Minibinder design against a gammaproteobacterial cellulose synthase

The target is a cellulose synthase protein from Gammaproteobacteria, possibly a single domain of it.

Target sequence: MDILLPHQSRNLEYYRGRQCNKQWRDFLSVLLDELDSNVGANEVQAFFSVLGTKLASRWPLSEQSTLEGLELEANTIWNELDWGWCQFKVESAAITIIHDDWPNPDYGKETLWSLAFSALLQGIYTSWLREQGGDTVVDVRITENTKGKPLKLMYGG

The site is mostly helical and combines aromatic and aliphatic side chains with several charged and polar ones. The binder is a 68-residue minibinder.

Starting binder sequence: MLDDYSEEDLNMSDEEVDRRLEEAARDPDDTPEARIYRFLAEYRQLNEQARIFAFEAYRILRAIFRRR

Co-folded model of the target and the binder:
């Protein structure tokens, strides 16, 4: 006789994971709501981009000799935060970054959230790639941020 | 973008940030800036990670609001 069904066990694991993710969502959501009521979209993006560069210092990547190694390091951090996954590719002397499956807010404001979170990632990736020996005056830029598609960013080119 | 923000604000010490957030917690003003600082003051007490993020957010917000 089974005391616990497999479905019930998976639900418990799901809720434990969401406790960590919920703290991050709550913090960023409250902060974003207050900012949006007071500043324009450009300043929201600027704030989250700078925040990203500061957070990257708390999550440094080890020095890597290959892009594949760097990708594995970044994905280890994303997995621990439950902030999705990424891929790095070299295209025409630039690094293209794909990122998907970051958390969504519980309700509403998906466009504002996407604007803020993509800027946060842009700041993090800029800091990480500069620290790996990249050009210290080149920023990662967002090249595609469309609902239903992965976020695309580019360093260089 | 970084050129637009005061390095003094962005490099404010943890001790000074904490002192200012403690003062902001007692400020009943209803401006957007005051509300955000009161939120950061409360948030910083949840755990060490929350404190770090509240301090970094405060430094950036200070630079933004002083620019306005």

Nothing here has been tested at the bench, so all structures and effects on binding are a model's predictions.

At the start, binder helix 3 lies along target F27, V30, L31 and E34. Helix 4 spans a surface that includes target W24, F47, V50, L51 and L55, and the binder's N-terminal loop reaches target A46 and V50. Each variant is made from the best design so far, the incumbent, and compared with it.

Variant 1. The binder is altered by L40P, and its predicted grip on the target is loosened. L40 sits in helix 3 and rests against target F27. With proline there, no reliable bound arrangement emerges. Proline lacks the amide hydrogen that a helix needs, so it probably distorts helix 3 as well as removing the leucine contact. The starting design remains the incumbent.

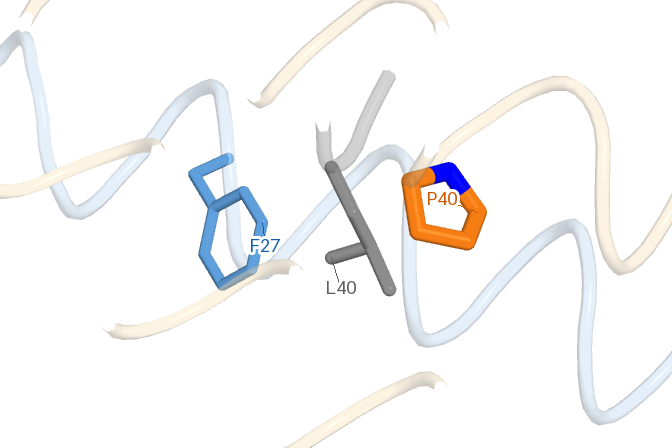
L40P beside target F27, with the old side chain in gray, the new one in orange and the target in blue. The close-ups each come from a single predicted structure, whose polar contacts are dashed; the text goes by what most predictions agree on, which may be fewer bonds.

Variant 2. If L46S were made, binding would probably be greatly improved. Neither leucine nor serine at this helix 3 position keeps in contact with the target. The gains appear nearby, where binder Y43 meets target W24, binder Q49 meets target L81 and binder F53 reaches target W83. The effect looks indirect: a small polar residue may let the turn between helices 3 and 4 settle closer to the target. L46S is carried forward.

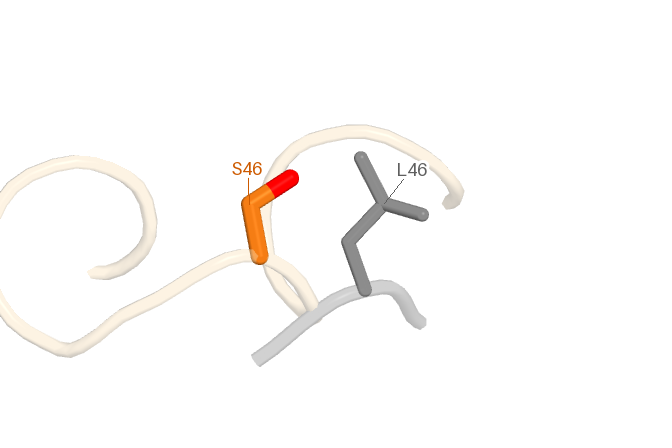
L46S, with no target residue near enough to be drawn.

Variant 3. F39M may render the binder less potent than the incumbent in predicted binding. F39, in helix 3, lies against target F27 and V30. Methionine keeps both and adds target L31, but binder Q49 leaves target L81 and binder F53 leaves target W83. A rigid ring may position the helices better than a flexible chain does. The mutation is dropped.

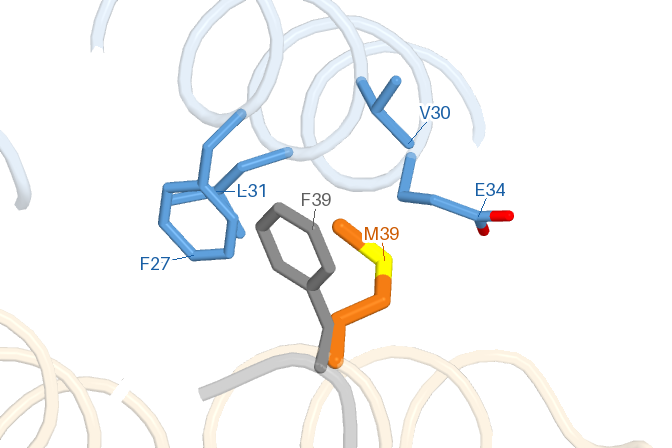
F39M with target F27, V30, L31 and E34.

Variant 4. F53I makes predicted binding much weaker. F53 projects from helix 4 into a hydrophobic pocket formed by target W24, F27, L28, L51, L55 and W83. With isoleucine, the binder finds no dependable placement. Hydrophobicity alone seems insufficient, perhaps because a shorter, β-branched side chain cannot fill the space as the ring does. The incumbent stands.

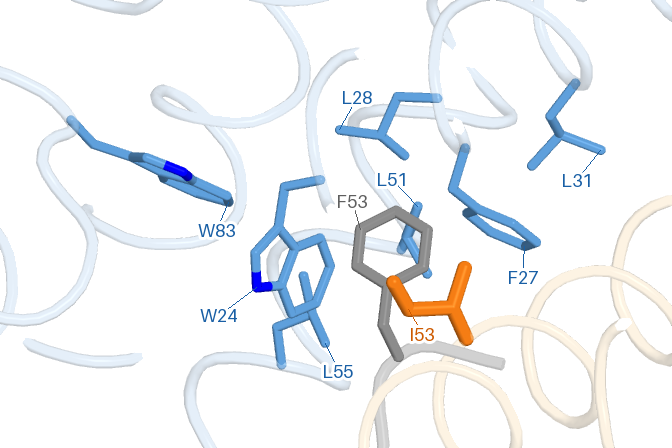
F53I among target W24, F27, L28, L31, L51, L55 and W83.

Variant 5. The binder is altered by F53N, and its modelled grip is greatly loosened. Of the pocket residues, asparagine touches only target F27. The binder moves, breaking the salt bridges from its D14 to target R58 and from its R35 to target E34. A small polar amide is probably a poor match for this greasy pocket. F53 stays.

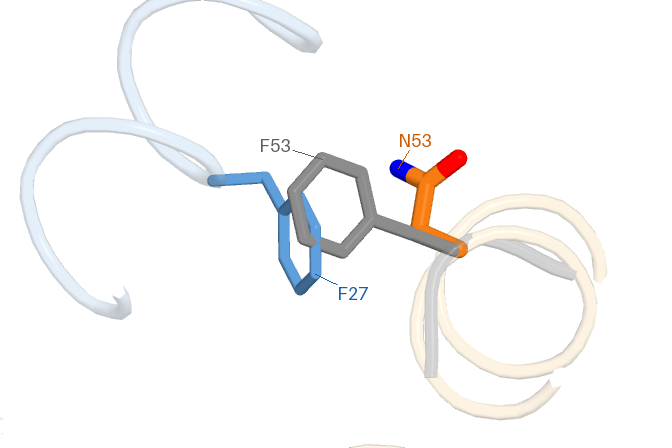
F53N beside target F27, with the old binder superimposed on the new pose.

Variant 6. If I36L+F53L were made, binding would probably be badly compromised. In helix 3, L36 lies against target E34 just as I36 does. L53 keeps most of the pocket but falls short of target W83, while binder Y43 loses target W24 and binder Q49 loses target L81. The earlier results at position 53 make the missing ring the likelier cause, though the two mutations are not separated. Neither is kept.

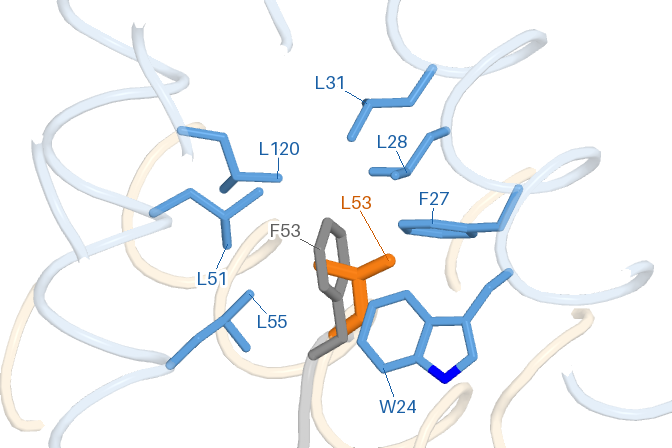
F53L among target W24, F27, L28, L31, L51, L55 and L120.

Variant 7. I60V may leave the binder about as potent as the incumbent in predicted binding. I60, in helix 4, covers target F47, V50 and L51. The shorter valine gives up L51, but binder A57 picks it up, and the backbone of binder L10 gains a hydrogen bond to target K54. These changes may offset one another. The incumbent keeps I60.

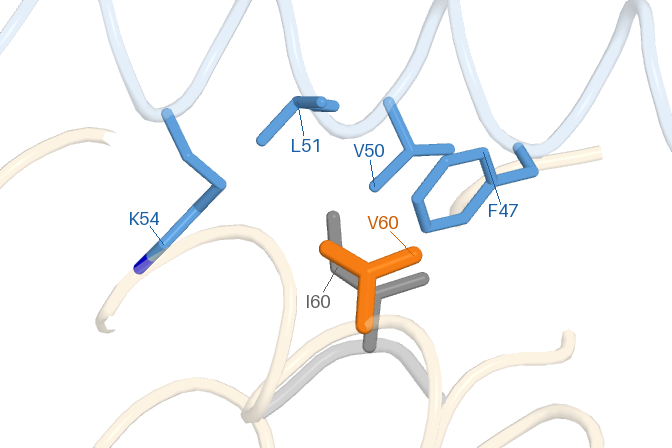
I60V with target F47, V50, L51 and K54.

Variant 8. I36N makes computed binding much weaker. The incumbent's I36 leans on target E34, close to L31 and L35, and with asparagine the complex has no well-defined arrangement. Despite its acidic neighbor, this position seems to need a nonpolar side chain. Asparagine is also a poorer helix former, which may contribute. The mutation is discarded.

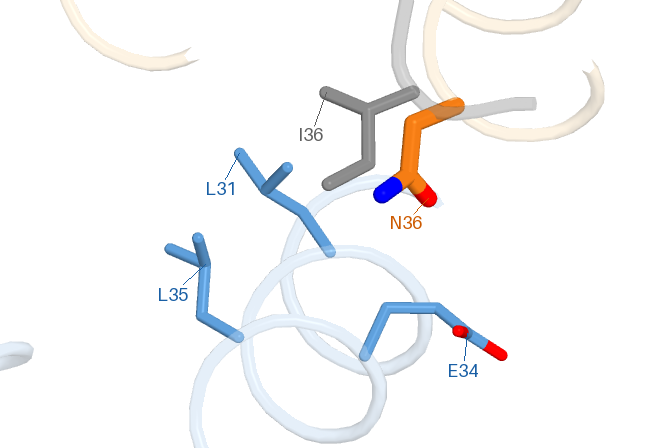
I36N near target L31, E34 and L35.

Variant 9. The binder is altered by I36L+I60V+I64Y, and its predicted grip is tightened. L36 moves off target E34 and onto the hydrophobic F27, V30 and L31, while V60 touches target F47, L51 and K54. In helix 4, I64 reaches only target F47, whereas Y64 also lies against target L35 and E34 and hydrogen-bonds to E34. Tyrosine plausibly suits this boundary between nonpolar and acidic surface. Binder E42 gains a hydrogen bond to target Q23, although binder R35 loses its salt bridge to target E34. I60V alone makes little difference, which points to the other two mutations without isolating either. All three are carried forward.

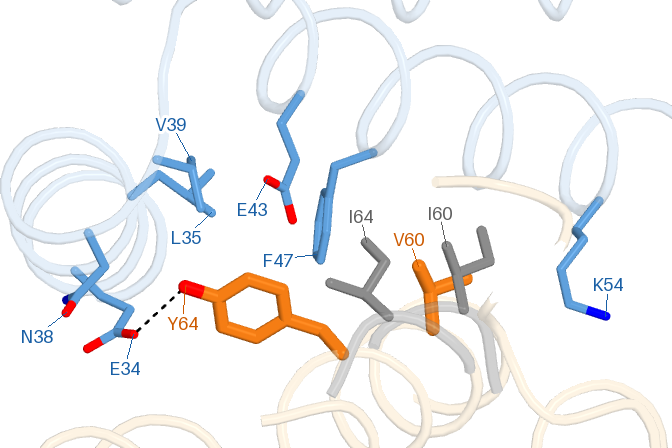
I60V and I64Y with target E34, L35, N38, V39, E43, F47 and K54.

Variant 10. If F53V+Y64T+F65L were made, binding would probably be severely compromised. V53 still touches target W24 and L55 and adds F27 and W59, but loses W83. T64 only grazes target E43 and F47 and lacks the tyrosine's hydrogen bond to E34. L65 gives up the contact that F65 makes with target E34. Helix 4 loses three aromatic rings at once, so the blame cannot be divided. The incumbent is unchanged.

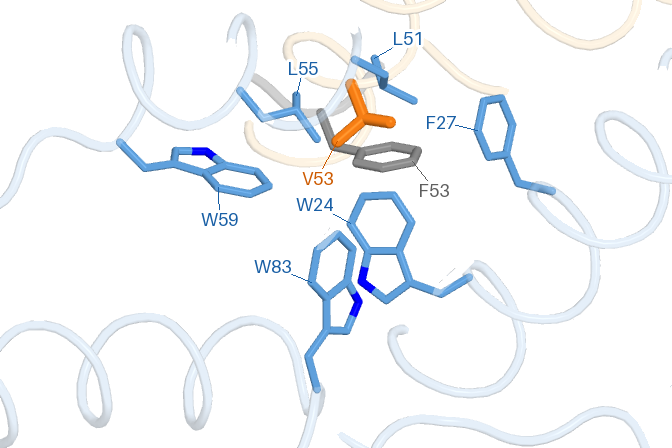
F53V among target W24, F27, L51, L55, W59 and W83.

Variant 11. L36A+F53M may render the binder less potent in predicted binding. A36 touches target E34 in place of the F27, V30 and L31 that leucine covers. M53 contacts target W24 and F27 but lets go of L55 and W83. The binder settles differently, and its E42 loses the hydrogen bond to target Q23. Either mutation could be responsible, since both appear to weaken a hydrophobic anchor. Both are dropped.

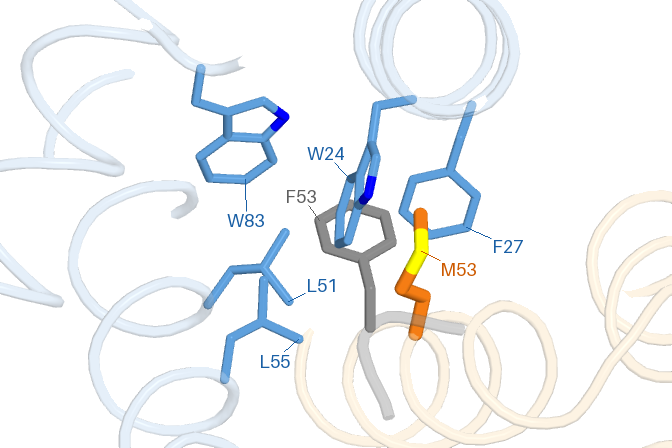
F53M with target W24, F27, L51, L55 and W83.

Variant 12. M1Q+L10Q+Y64K makes predicted binding much weaker. M1, in the N-terminal loop, rests on target A46 and F47, and glutamine holds neither. In helix 1, Q10 only brushes target K54, without the backbone hydrogen bond that L10 makes. K64 trades the tyrosine's contacts with target E34, L35 and F47 for contact with V39 and a salt bridge to E43. That charge pair apparently does not repay the combined losses from three more polar side chains. None is kept.

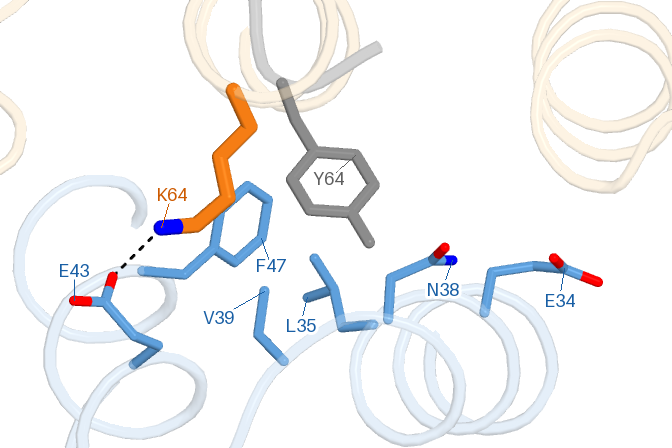
Y64K with target E34, L35, N38, V39, E43 and F47.

Variant 13. The binder is altered by A57T+V60I, and its modelled grip is tightened. In helix 4, A57 skims target L51, and threonine adds a similarly light touch on F27. The restored I60 covers target F47, V50 and L51, exchanging valine's K54 contact for V50. Binder L2 gains target F47, and binder Y5 hydrogen-bonds to target E43. Binder R59 moves away from the like charge of target K54, though binder E56 loses its salt bridge to that lysine. The added bulk may fill the interface better, but neither mutation can be credited alone. Both are carried forward.

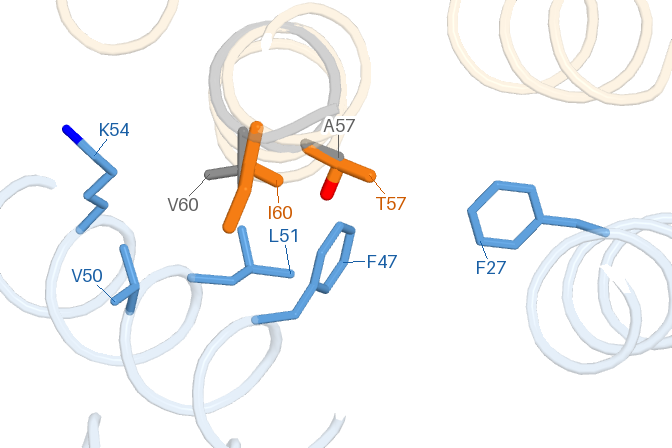
V60I and A57T with target F27, F47, V50, L51 and K54.

Variant 14. If L10F+L61R were made, binding would probably be badly compromised. F10 keeps the backbone hydrogen bond to target K54 and adds contact with V50. In helix 4, R61 abandons leucine's contact with target F47 for a salt bridge to E34. The binder is displaced, and its L2 comes away from target A46, F47 and V50. Placing a charge at a hydrophobic contact is a plausible cause, though the larger F10 could also disturb the N-terminal segment. The incumbent stands.

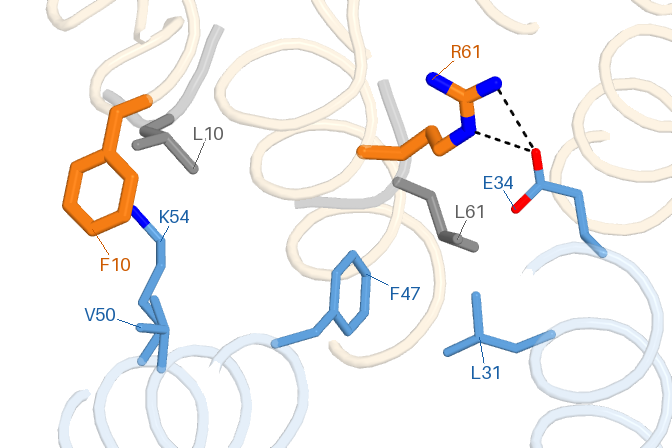
L10F and L61R with target L31, E34, F47, V50 and K54.

Variant 15. D14G+F39L+F53M may render the binder far less potent in predicted binding. Glycine in helix 2 removes the salt bridge from D14 to target R58. L39 keeps target F27 and adds V30, but loses the Q23 and W24 that F39 reaches. M53 finds target L28 and L51 yet again misses W83. The loss of two rings and a charge pair fits the result, although their shares are unknown. All three mutations are dropped.

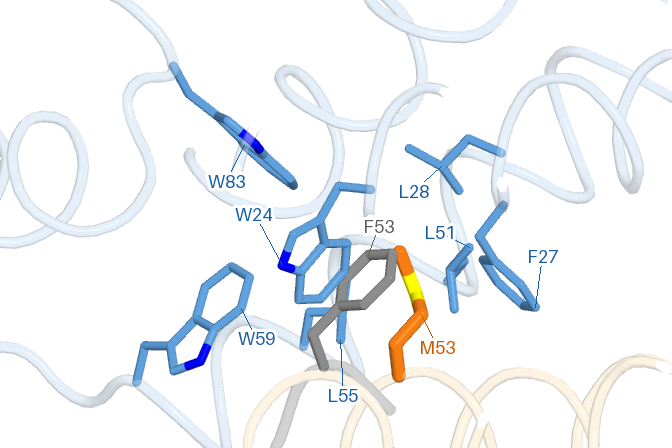
F53M among target W24, F27, L28, L51, L55, W59 and W83.

Variant 16. L2I+L36N+Y43F makes computed binding much weaker. L2 lies across target A46, F47 and V50, whereas isoleucine makes no lasting contact. N36 keeps target V30 and hydrogen-bonds to the backbone of target L31, but loses leucine's nonpolar contacts with F27 and L31. In helix 3, F43 meets target W24 as the tyrosine does. Asparagine at position 36 is a likely contributor given variant 8, though the loss at position 2 may matter too. None is kept.

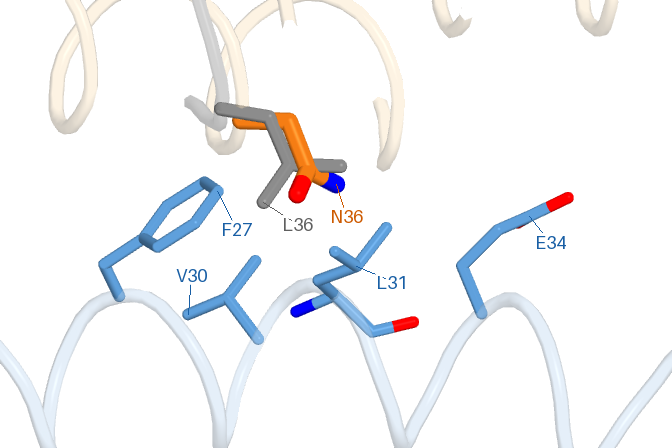
L36N with target F27, V30, L31 and E34.

The best design overall is variant 13, which differs from the start by I36L+L46S+A57T+I64Y. Its interface is modelled with confidence, and it is predicted to bind far better than the starting design.

Final binder sequence: MLDDYSEEDLNMSDEEVDRRLEEAARDPDDTPEARLYRFLAEYRQSNEQARIFAFETYRILRAYFRRR

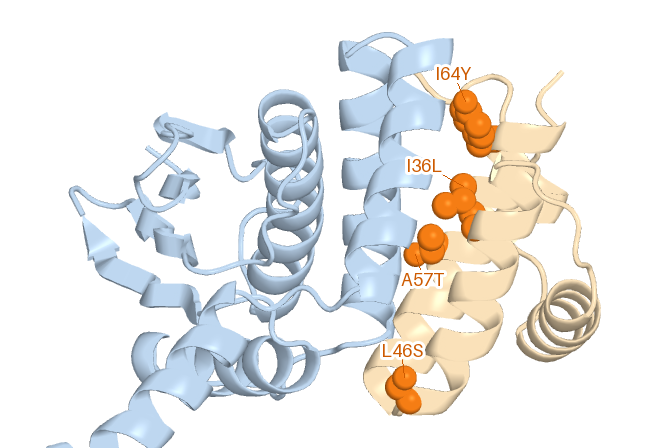
The final complex, with the target in pale blue, the binder in pale orange and the side chains that differ from the start as orange spheres.

For this target, the predictions favor a hydrophobic interface built on binder helices 3 and 4. The clearest preference is for phenylalanine at binder position 53, in the pocket of target W24, F27, L55 and W83, since every variant that replaces it fares worse. Around target F27, they favor a bulky aliphatic residue at binder position 36, phenylalanine at 39 and leucine at 40. Around target F47, they favor isoleucine or valine at binder position 60 and, on evidence from combined mutations only, leucine at 2 and 61 and a tyrosine at 64 that can also hydrogen-bond to target E34. Serine is strongly preferred to leucine at binder position 46, even without a direct contact.

Polar contacts complete the modelled interface: binder D14 and E56 pair with target R58, binder E42 with target Q23, binder Y5 with target E43, and the backbone of binder L10 with target K54. The predictions argue against proline within helix 3, asparagine at 36 and smaller or more flexible substitutes for the phenylalanines at 39 and 53. More tentatively, they also disfavor trading contact with target F47 for a salt bridge.